Design review of an antibody Fv against AmpR

The surface covered by this antibody Fv lay across helices, strands and connecting loops of AmpR, an HTH-type transcriptional activator from Enterobacteriaceae. No experiments were performed, so every structure and every effect on binding described here is a model's prediction.

The target sequence, which may be one domain of the protein, was: MSKRLPPLNALRVFDAAARHLSFTRAAEELFVTQAAVSHQIKSLEDFLGLKLFRRRNRSLLLTEEGQSYFLDIKEIFFAINRRDA

The starting design was: VH: EVQLQESGAELVRPGTSVKMSCKAAGYTFSIYAMGWVKQRPGHGLEWIGDINLYNGKTNYNEKFKGKATLTADTSSSTAYMQLSSLTSEDSALYYCARGLISTPGLIDYWGQGTLVTVSA VL: DIVMTQSPASLSASVGETVTITCRASENIGIDLTWYQQKQGKSPQLLVYNADYLMEGVPSRFSGSGSGTQFSLKINSLQPEDFGSYYCQHYKKLPLTFGTGTKLEIK

Structure prediction before any mutation:
Amino acid sequence: MSKRLPPLNALRVFDAAARHLSFTRAAEELFVTQAAVSHQIKSLEDFLGLKLFRRRNRSLLLTEEGQSYFLDIKEIFFAINRRDA
Amino acid sequence: EVQLQESGAELVRPGTSVKMSCKAAGYTFSIYAMGWVKQRPGHGLEWIGDINLYNGKTNYNEKFKGKATLTADTSSSTAYMQLSSLTSEDSALYYCARGLISTPGLIDYWGQGTLVTVSA
Amino acid sequence: DIVMTQSPASLSASVGETVTITCRASENIGIDLTWYQQKQGKSPQLLVYNADYLMEGVPSRFSGSGSGTQFSLKINSLQPEDFGSYYCQHYKKLPLTFGTGTKLEIK
Repeated sequence: MSKRLPPLNALRVFDAAARHLSFTRAAEELFVTQAAVSHQIKSLEDFLGLKLFRRRNRSLLLTEEGQSYFLDIKEIFFAINRRDA
Repeated sequence: EVQLQESGAELVRPGTSVKMSCKAAGYTFSIYAMGWVKQRPGHGLEWIGDINLYNGKTNYNEKFKGKATLTADTSSSTAYMQLSSLTSEDSALYYCARGLISTPGLIDYWGQGTLVTVSA
Repeated sequence: DIVMTQSPASLSASVGETVTITCRASENIGIDLTWYQQKQGKSPQLLVYNADYLMEGVPSRFSGSGSGTQFSLKINSLQPEDFGSYYCQHYKKLPLTFGTGTKLEIK
């Protein structure tokens, strides 16, 4: 019914990509291809209607929106892990 | 435009404390980390620690535990470092240094530095 | 602590030359390495992160390379504004540590 939740796999991909600032390194951590990481990030950005990363030449940086979203994601993951402890 | 404006130079006596500031502008302060780095001639650059500006958590280099205290005031977009029990070894240029929240050790902007001179 | 060692400690070169500065980590840091340029009397500026990602606005004559424990910064066709000090820094784990520095001097 509601379209408020992004795909959970995309959140896991974003967390890794934000920590490494490298789609290749995120792909290595997650045991997927770099293309799969890139697709998941684009899908997440389309869902949110905002850019989480800036790409320029060989660089990958978080936008301010990406930094803020990373904090939101960490709060969610922390709450889940605290309950399972 | 990102700006980090540090407080002015300090001339202080041994055994006293000094508190310096780093005022941020041009970006959202509370979604970053703020690091502090010491520079002395002949000693290069030494990382002192950082503070997560979102949750207030700090990390300190073991060498500076008990020497440096990092705080922040998000309402004024200002980070602070206090150095206690000053000695001549504390005479240095001190930089504030902005880090990403996801990778705080990736420093993308530096302040102009605060010169601290400790003399008898 | 991870010890970061740079070579050479100082280097004299002429405008138009190509130079390479190296940085060695005492343990594997993957690609978690930055390069900074510090001109005389100024604060450091980020040139490269993730070992080879060039910051926006940094001239393409700069390039970083390496992984693990061995890293390099190459500067093609030196310009007068490139003289100063260069530092590597890792961000693999705490504490963050900087390289010993390389001073690049004219001639």

Residues are numbered sequentially along each chain, without an antibody numbering scheme. Binder residues are labelled heavy or light, and the rest belong to the target. At the start, the heavy chain lay mainly against the helical face bearing target E64, Q67, F70 and L71. The light chain covered target H20, L21 and R25 and the stretch from R56 to L61. Each variant made a single replacement in the working design, the best so far, and was compared with it.

Light I31L, in CDR-L1, was expected to raise affinity for the target. Leucine rested against target R25, as isoleucine had, and light N50 gained a hydrogen bond to the same arginine. Moving the branch point farther from the backbone may have let the arginine settle between a nonpolar neighbour and a polar partner. The replacement entered the working design.

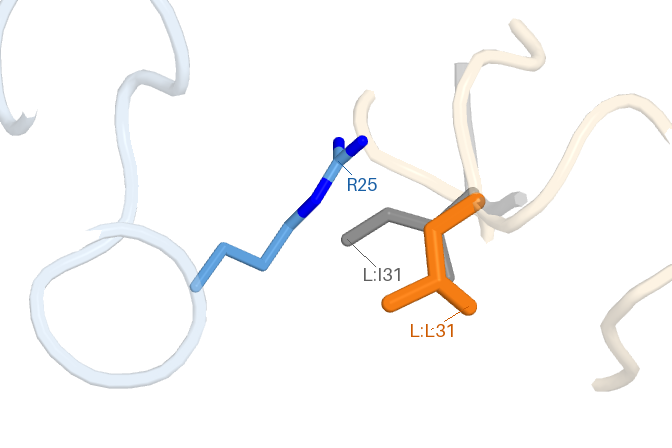
Light I31L beside target R25, with the old side chain in gray, the new one in orange and target residues in blue. Here and below, any dashes link polar atoms that lie close in one sampled model; the description keeps to bonds found in a majority of the models.

Taken alone, the heavy Y27L variant, in CDR-H1, might well bind about as tightly as the working design. Both side chains only grazed target E64. Heavy Y32 gained hydrogen bonds to target E64 and Q67 and heavy I31 reached target S68, while heavy L100 lost contact with Q67. The aromatic ring seemed dispensable, but with no net gain the tyrosine stayed.

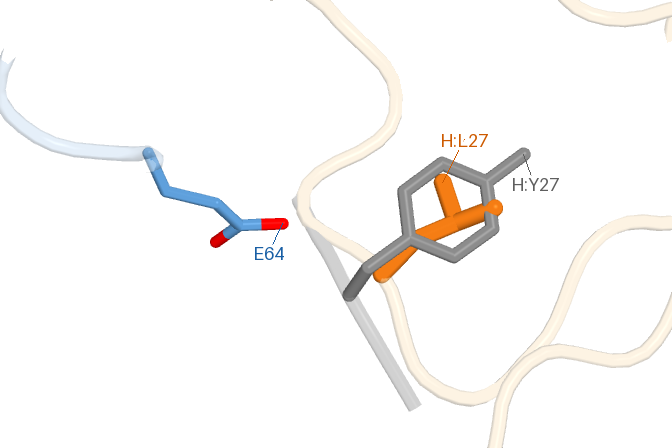
Heavy Y27L near target E64.

I judged heavy T28W, also in CDR-H1, a winner for predicted binding. Threonine had hydrogen-bonded to target E64 through both side chain and backbone. Tryptophan kept the backbone bond and laid its ring against target E64 and S68. Heavy Y32 gained a hydrogen bond to E64, and heavy T103 gained one to the backbone of target A18, although heavy L100 drew away from target L21 and Q67 and heavy I101 lost its backbone bond to Q67. Broader coverage of the helix probably outweighed these losses, and the tryptophan was carried forward.

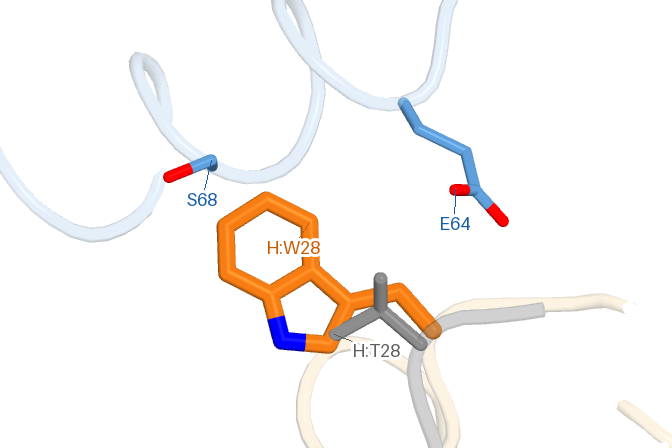
Heavy T28W with target E64 and S68.

For the light Y49N variant, in the framework just before CDR-L2, the computed strength of binding shrank sharply. Tyrosine had nestled against target L21, S59 and L61 and hydrogen-bonded to the backbone of L60. With asparagine, the binder could not be placed reliably. A short amide presumably could neither cover the leucines nor reach that backbone, and the variant was dropped.

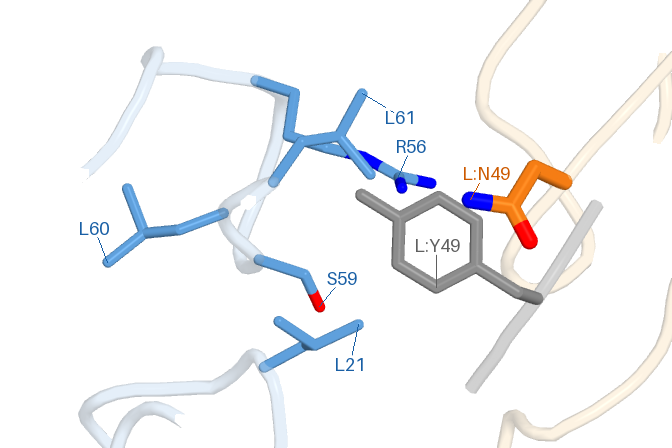
Light Y49N with target L21, R56, S59, L60 and L61.

Had heavy I31F been adopted in CDR-H1, binding would probably have been severely compromised, according to the model. Isoleucine had fitted against target E64, Q67 and L71, whereas phenylalanine yielded no trustworthy arrangement of the complex. Both are hydrophobic, so the likelier problem was a rigid ring too bulky for that spot on the helix. Isoleucine stayed.

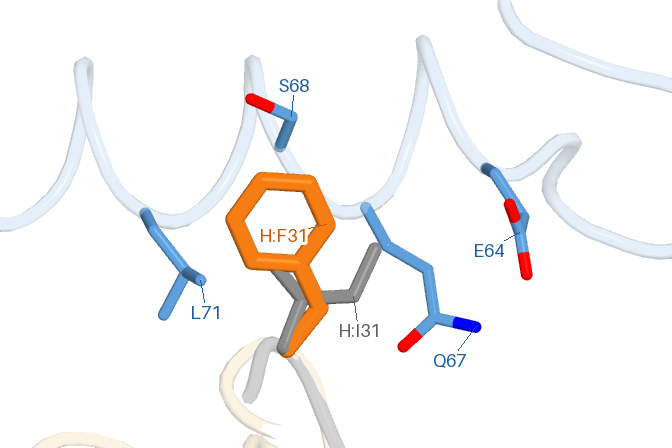
Heavy I31F laid onto the earlier design's pose, with target E64, Q67, S68 and L71.

Heavy S102T, in CDR-H3, was expected to leave affinity essentially intact. Serine had touched target A18 and F70 and hydrogen-bonded to the backbone of A18. Threonine kept F70 and exchanged the A18 contacts for one with target L62. The added methyl group apparently recovered about as much as it cost, and the working design kept serine.

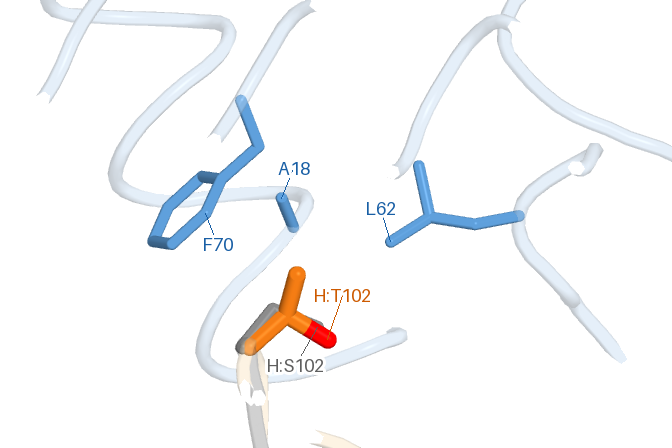
Heavy S102T with target A18, L62 and F70.

On its own, the heavy L100F variant, in the same loop, was predicted to bind less tightly than the working design. Leucine by then only brushed target L21 and Q67, while phenylalanine pressed against target L61, L62 and Q67. The fuller contact did not explain the decline, though fitting the ring might have strained the loop. It was not kept.

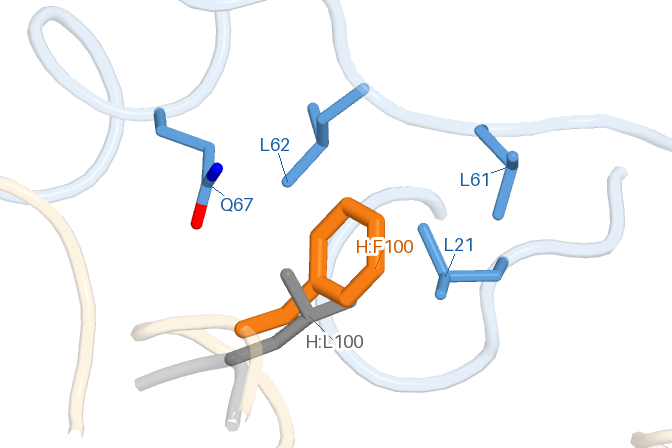
Heavy L100F with target L21, L61, L62 and Q67.

I rated heavy S102D a loser for predicted binding, by a wide margin. In place of serine's contacts with target A18 and F70, there was no dependable bound structure. Aspartate would have put a charge beside nonpolar side chains, and it cannot donate a hydrogen bond to a backbone carbonyl. Either could account for the result, and it was set aside.

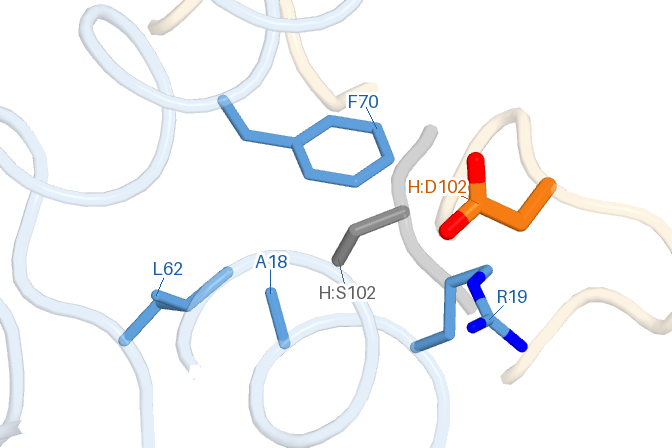
Heavy S102D laid onto the earlier design's pose, with target A18, R19, L62 and F70.

With light Y49Q, the modelled strength of binding fell steeply. The tyrosine's contacts with target L21, S59, L60 and L61 again gave way to an uncertain placement of the binder. Glutamine is longer than asparagine, but extra reach evidently did not substitute for a flat aromatic face. Tyrosine remained.

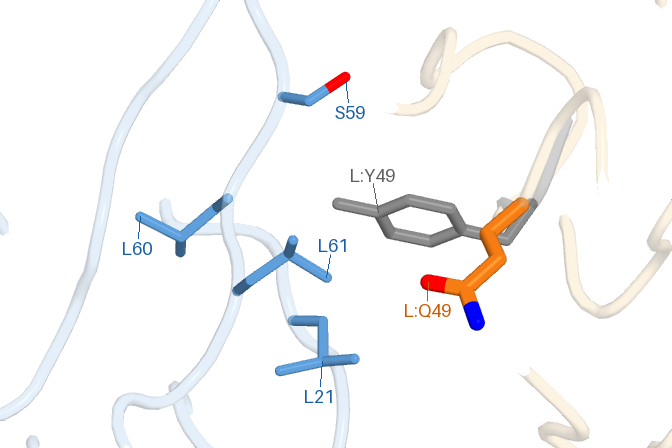
Light Y49Q laid onto the earlier design's pose, with target L21, S59, L60 and L61.

If light N50L had been taken into CDR-L2, predicted binding would have been badly weakened. Asparagine had hydrogen-bonded to the backbone of target H20 and L21 and to R25. Leucine is similar in size but has no polar side-chain atoms, and it gave no convincing complex. Leaving those target groups without a partner was the probable cost, so asparagine stayed.

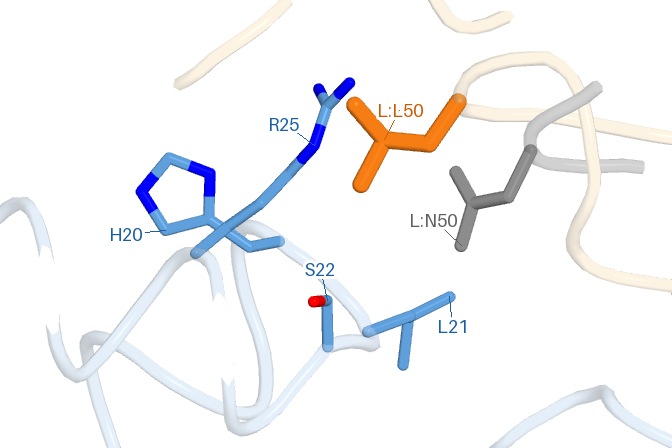
Light N50L with target H20, L21, S22 and R25.

Light L31Q was expected to lower affinity greatly. Leucine had lain against target R25, but glutamine scarcely reached it, and light L54 lost its backbone hydrogen bond to target S59. Together with the earlier isoleucine, this suggested that the position served as a nonpolar support for the arginine's side chain. Leucine was retained.

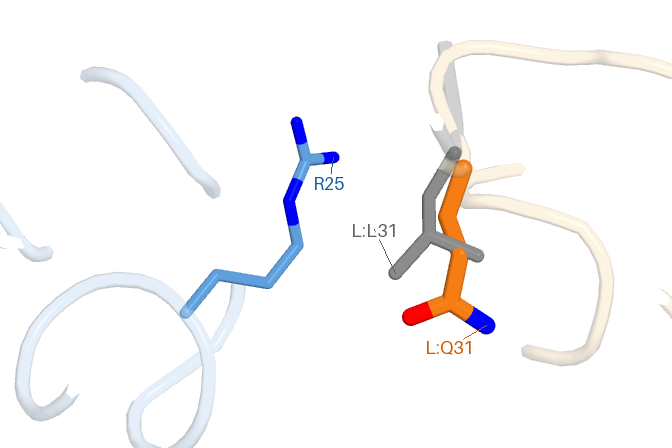
Light L31Q beside target R25.

Taken by itself, the light L54F variant, in CDR-L2, was predicted to bind more tightly than the working design. Leucine had offered a backbone hydrogen bond to target S59. Phenylalanine instead lay against target R58 and made a backbone-to-backbone hydrogen bond with it. The backbones of light V58 and P59 also bonded to that arginine and light Y53 reached target L60, while heavy S102 lost its bond to target A18. An aromatic face suits arginine and may have held it where the framework could engage it. The replacement joined the working design.

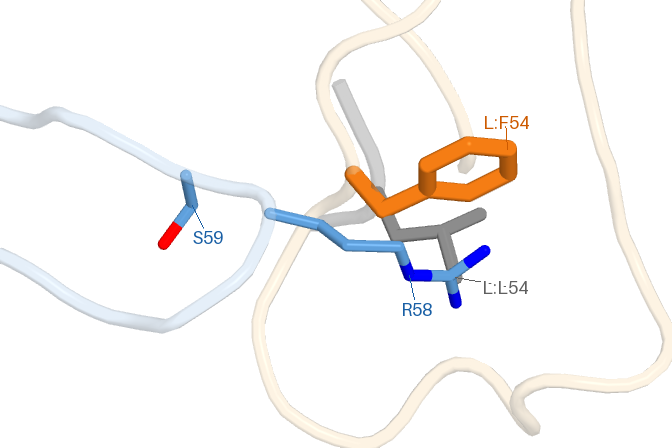
Light L54F with target R58 and S59.

I counted heavy S102D, tried on this updated design, a severe loss for computed binding. Serine now touched target A18 and F70 and hydrogen-bonded to Q67, and aspartate once more left the complex unresolved. Target R19 and K74 were nearby, but their positive charges apparently could not offset the cost of burying a carboxylate. Serine stayed.

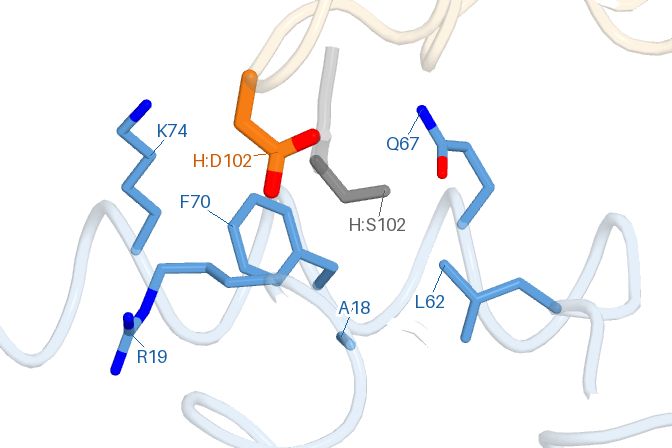
Heavy S102D laid onto the earlier design's pose, with target A18, R19, L62, Q67, F70 and K74.

For the light N50W variant, the predicted strength of binding dropped a long way. Tryptophan kept a hydrogen bond to the backbone of target H20 and leaned on H20 and R25, but lacked asparagine's bonds to L21 and R25. Light D32 also lost its salt bridge to R25, and light Y53 left target L60. Small gains at target A18 and S59 did not compensate. As with leucine, nonpolar surface seemed a poor exchange for the amide's hydrogen bonds, and the variant was discarded.

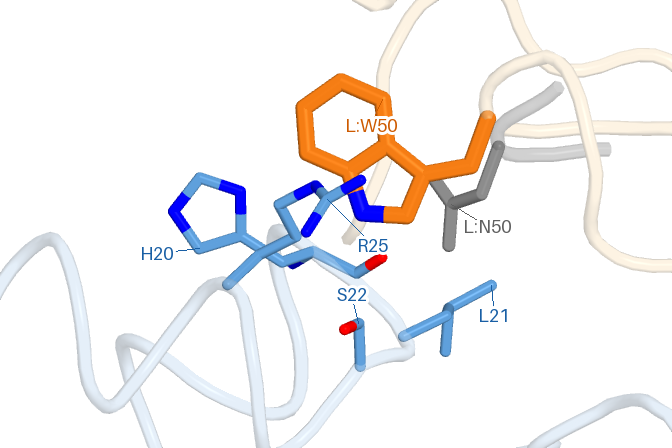
Light N50W with target H20, L21, S22 and R25.

Had heavy Y27D been adopted, modelled binding would probably have suffered. Tyrosine had only skimmed target E64, and aspartate made no consistent contact. Next door, heavy W28 lost its hold on target E64 and S68, despite new contacts from heavy Y32 and I101 to target Q67 and from heavy S102 to target A18. Since leucine had been tolerated, a large, mostly nonpolar residue here may support the loop, or aspartate may have been repelled by E64. It was not carried forward.

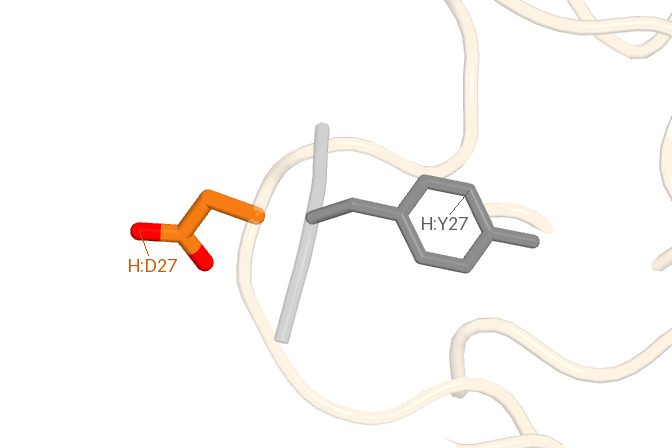
Heavy Y27D, with the old binder laid onto the new pose and no target residue close enough to be drawn.

Heavy S102L was expected to reduce affinity. Leucine kept serine's contacts with target A18 and F70 and added R19, but gave up the hydrogen bond to Q67. Heavy T103 lost its bond to the backbone of A18 and heavy Y54 its bond to target E75, while light Y49 gained one to target S59. With threonine tolerated and aspartate strongly disfavored, the site appeared to prefer a small, uncharged hydroxyl side chain. Serine was kept.

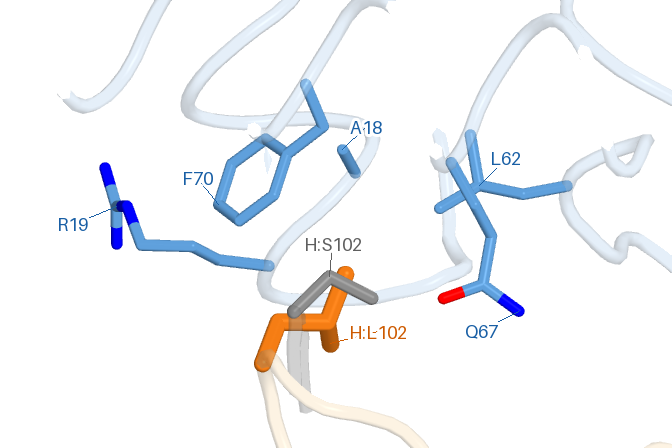
Heavy S102L with target A18, R19, L62, Q67 and F70.

Taken alone, the light Y49A variant was predicted to bind far less tightly than the working design. Alanine hardly reached target L61, losing tyrosine's contact with L21 and its bond to the backbone of L60. The heavy chain gained some contacts with target E64 and Q67, but heavy W28 lost its backbone bond to E64 and heavy T103 its bonds to the backbone of target A18 and R19. Those distant changes suggested that the tyrosine helped seat the whole Fv, and it was retained.

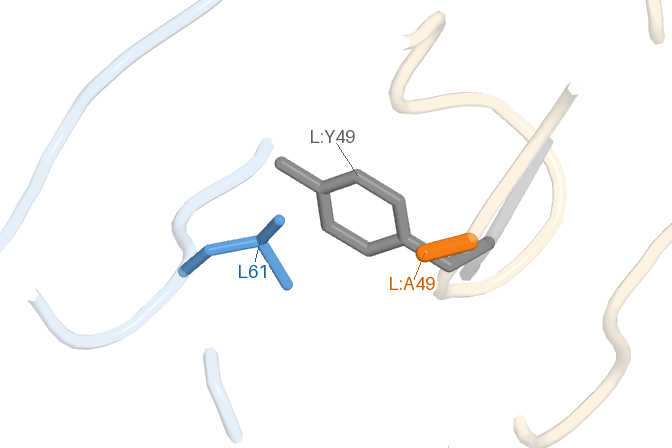
Light Y49A near target L61, with the old binder laid onto the new pose.

The best design overall combined light I31L, heavy T28W and light L54F. It was predicted to bind far better than the starting design, and its interface was modelled with confidence.

Its sequence was: VH: EVQLQESGAELVRPGTSVKMSCKAAGYWFSIYAMGWVKQRPGHGLEWIGDINLYNGKTNYNEKFKGKATLTADTSSSTAYMQLSSLTSEDSALYYCARGLISTPGLIDYWGQGTLVTVSA VL: DIVMTQSPASLSASVGETVTITCRASENIGLDLTWYQQKQGKSPQLLVYNADYFMEGVPSRFSGSGSGTQFSLKINSLQPEDFGSYYCQHYKKLPLTFGTGTKLEIK

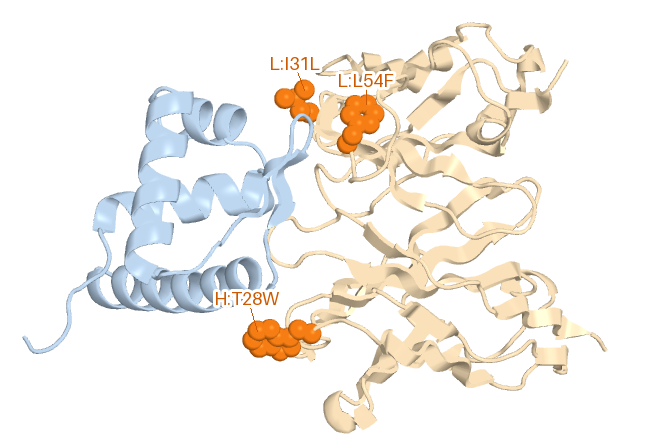
The whole final complex, with the target in pale blue, the binder in pale orange and the side chains that differ from the start as orange spheres.

On the light chain, the predictions favored tyrosine at 49, covering target L21 and L61 and bonding to the backbone of L60, and asparagine at 50, bonding to target H20, L21 and R25. They also favored nonpolar surfaces against the target's arginines, with leucine at light 31 for R25 and phenylalanine at light 54 for R58. The salt bridges from light D32 to target R25 and from light E56 to target R56 were present in the final model, though neither residue was varied.

On the heavy chain, they favored tryptophan at 28 over target E64 and S68, isoleucine at 31 against target E64, Q67 and L71, and serine or threonine at 102 beside target F70. Heavy 27 accepted tyrosine or leucine. The choices to avoid, by these predictions, were smaller side chains at light 49, hydrophobic ones at light 50, glutamine at light 31, phenylalanine at heavy 31 or 100, aspartate at heavy 27 or 102, and leucine at heavy 102. Added bulk was favored where it covered more of the target while keeping a backbone hydrogen bond, and extra contact alone was no guarantee of better predicted binding.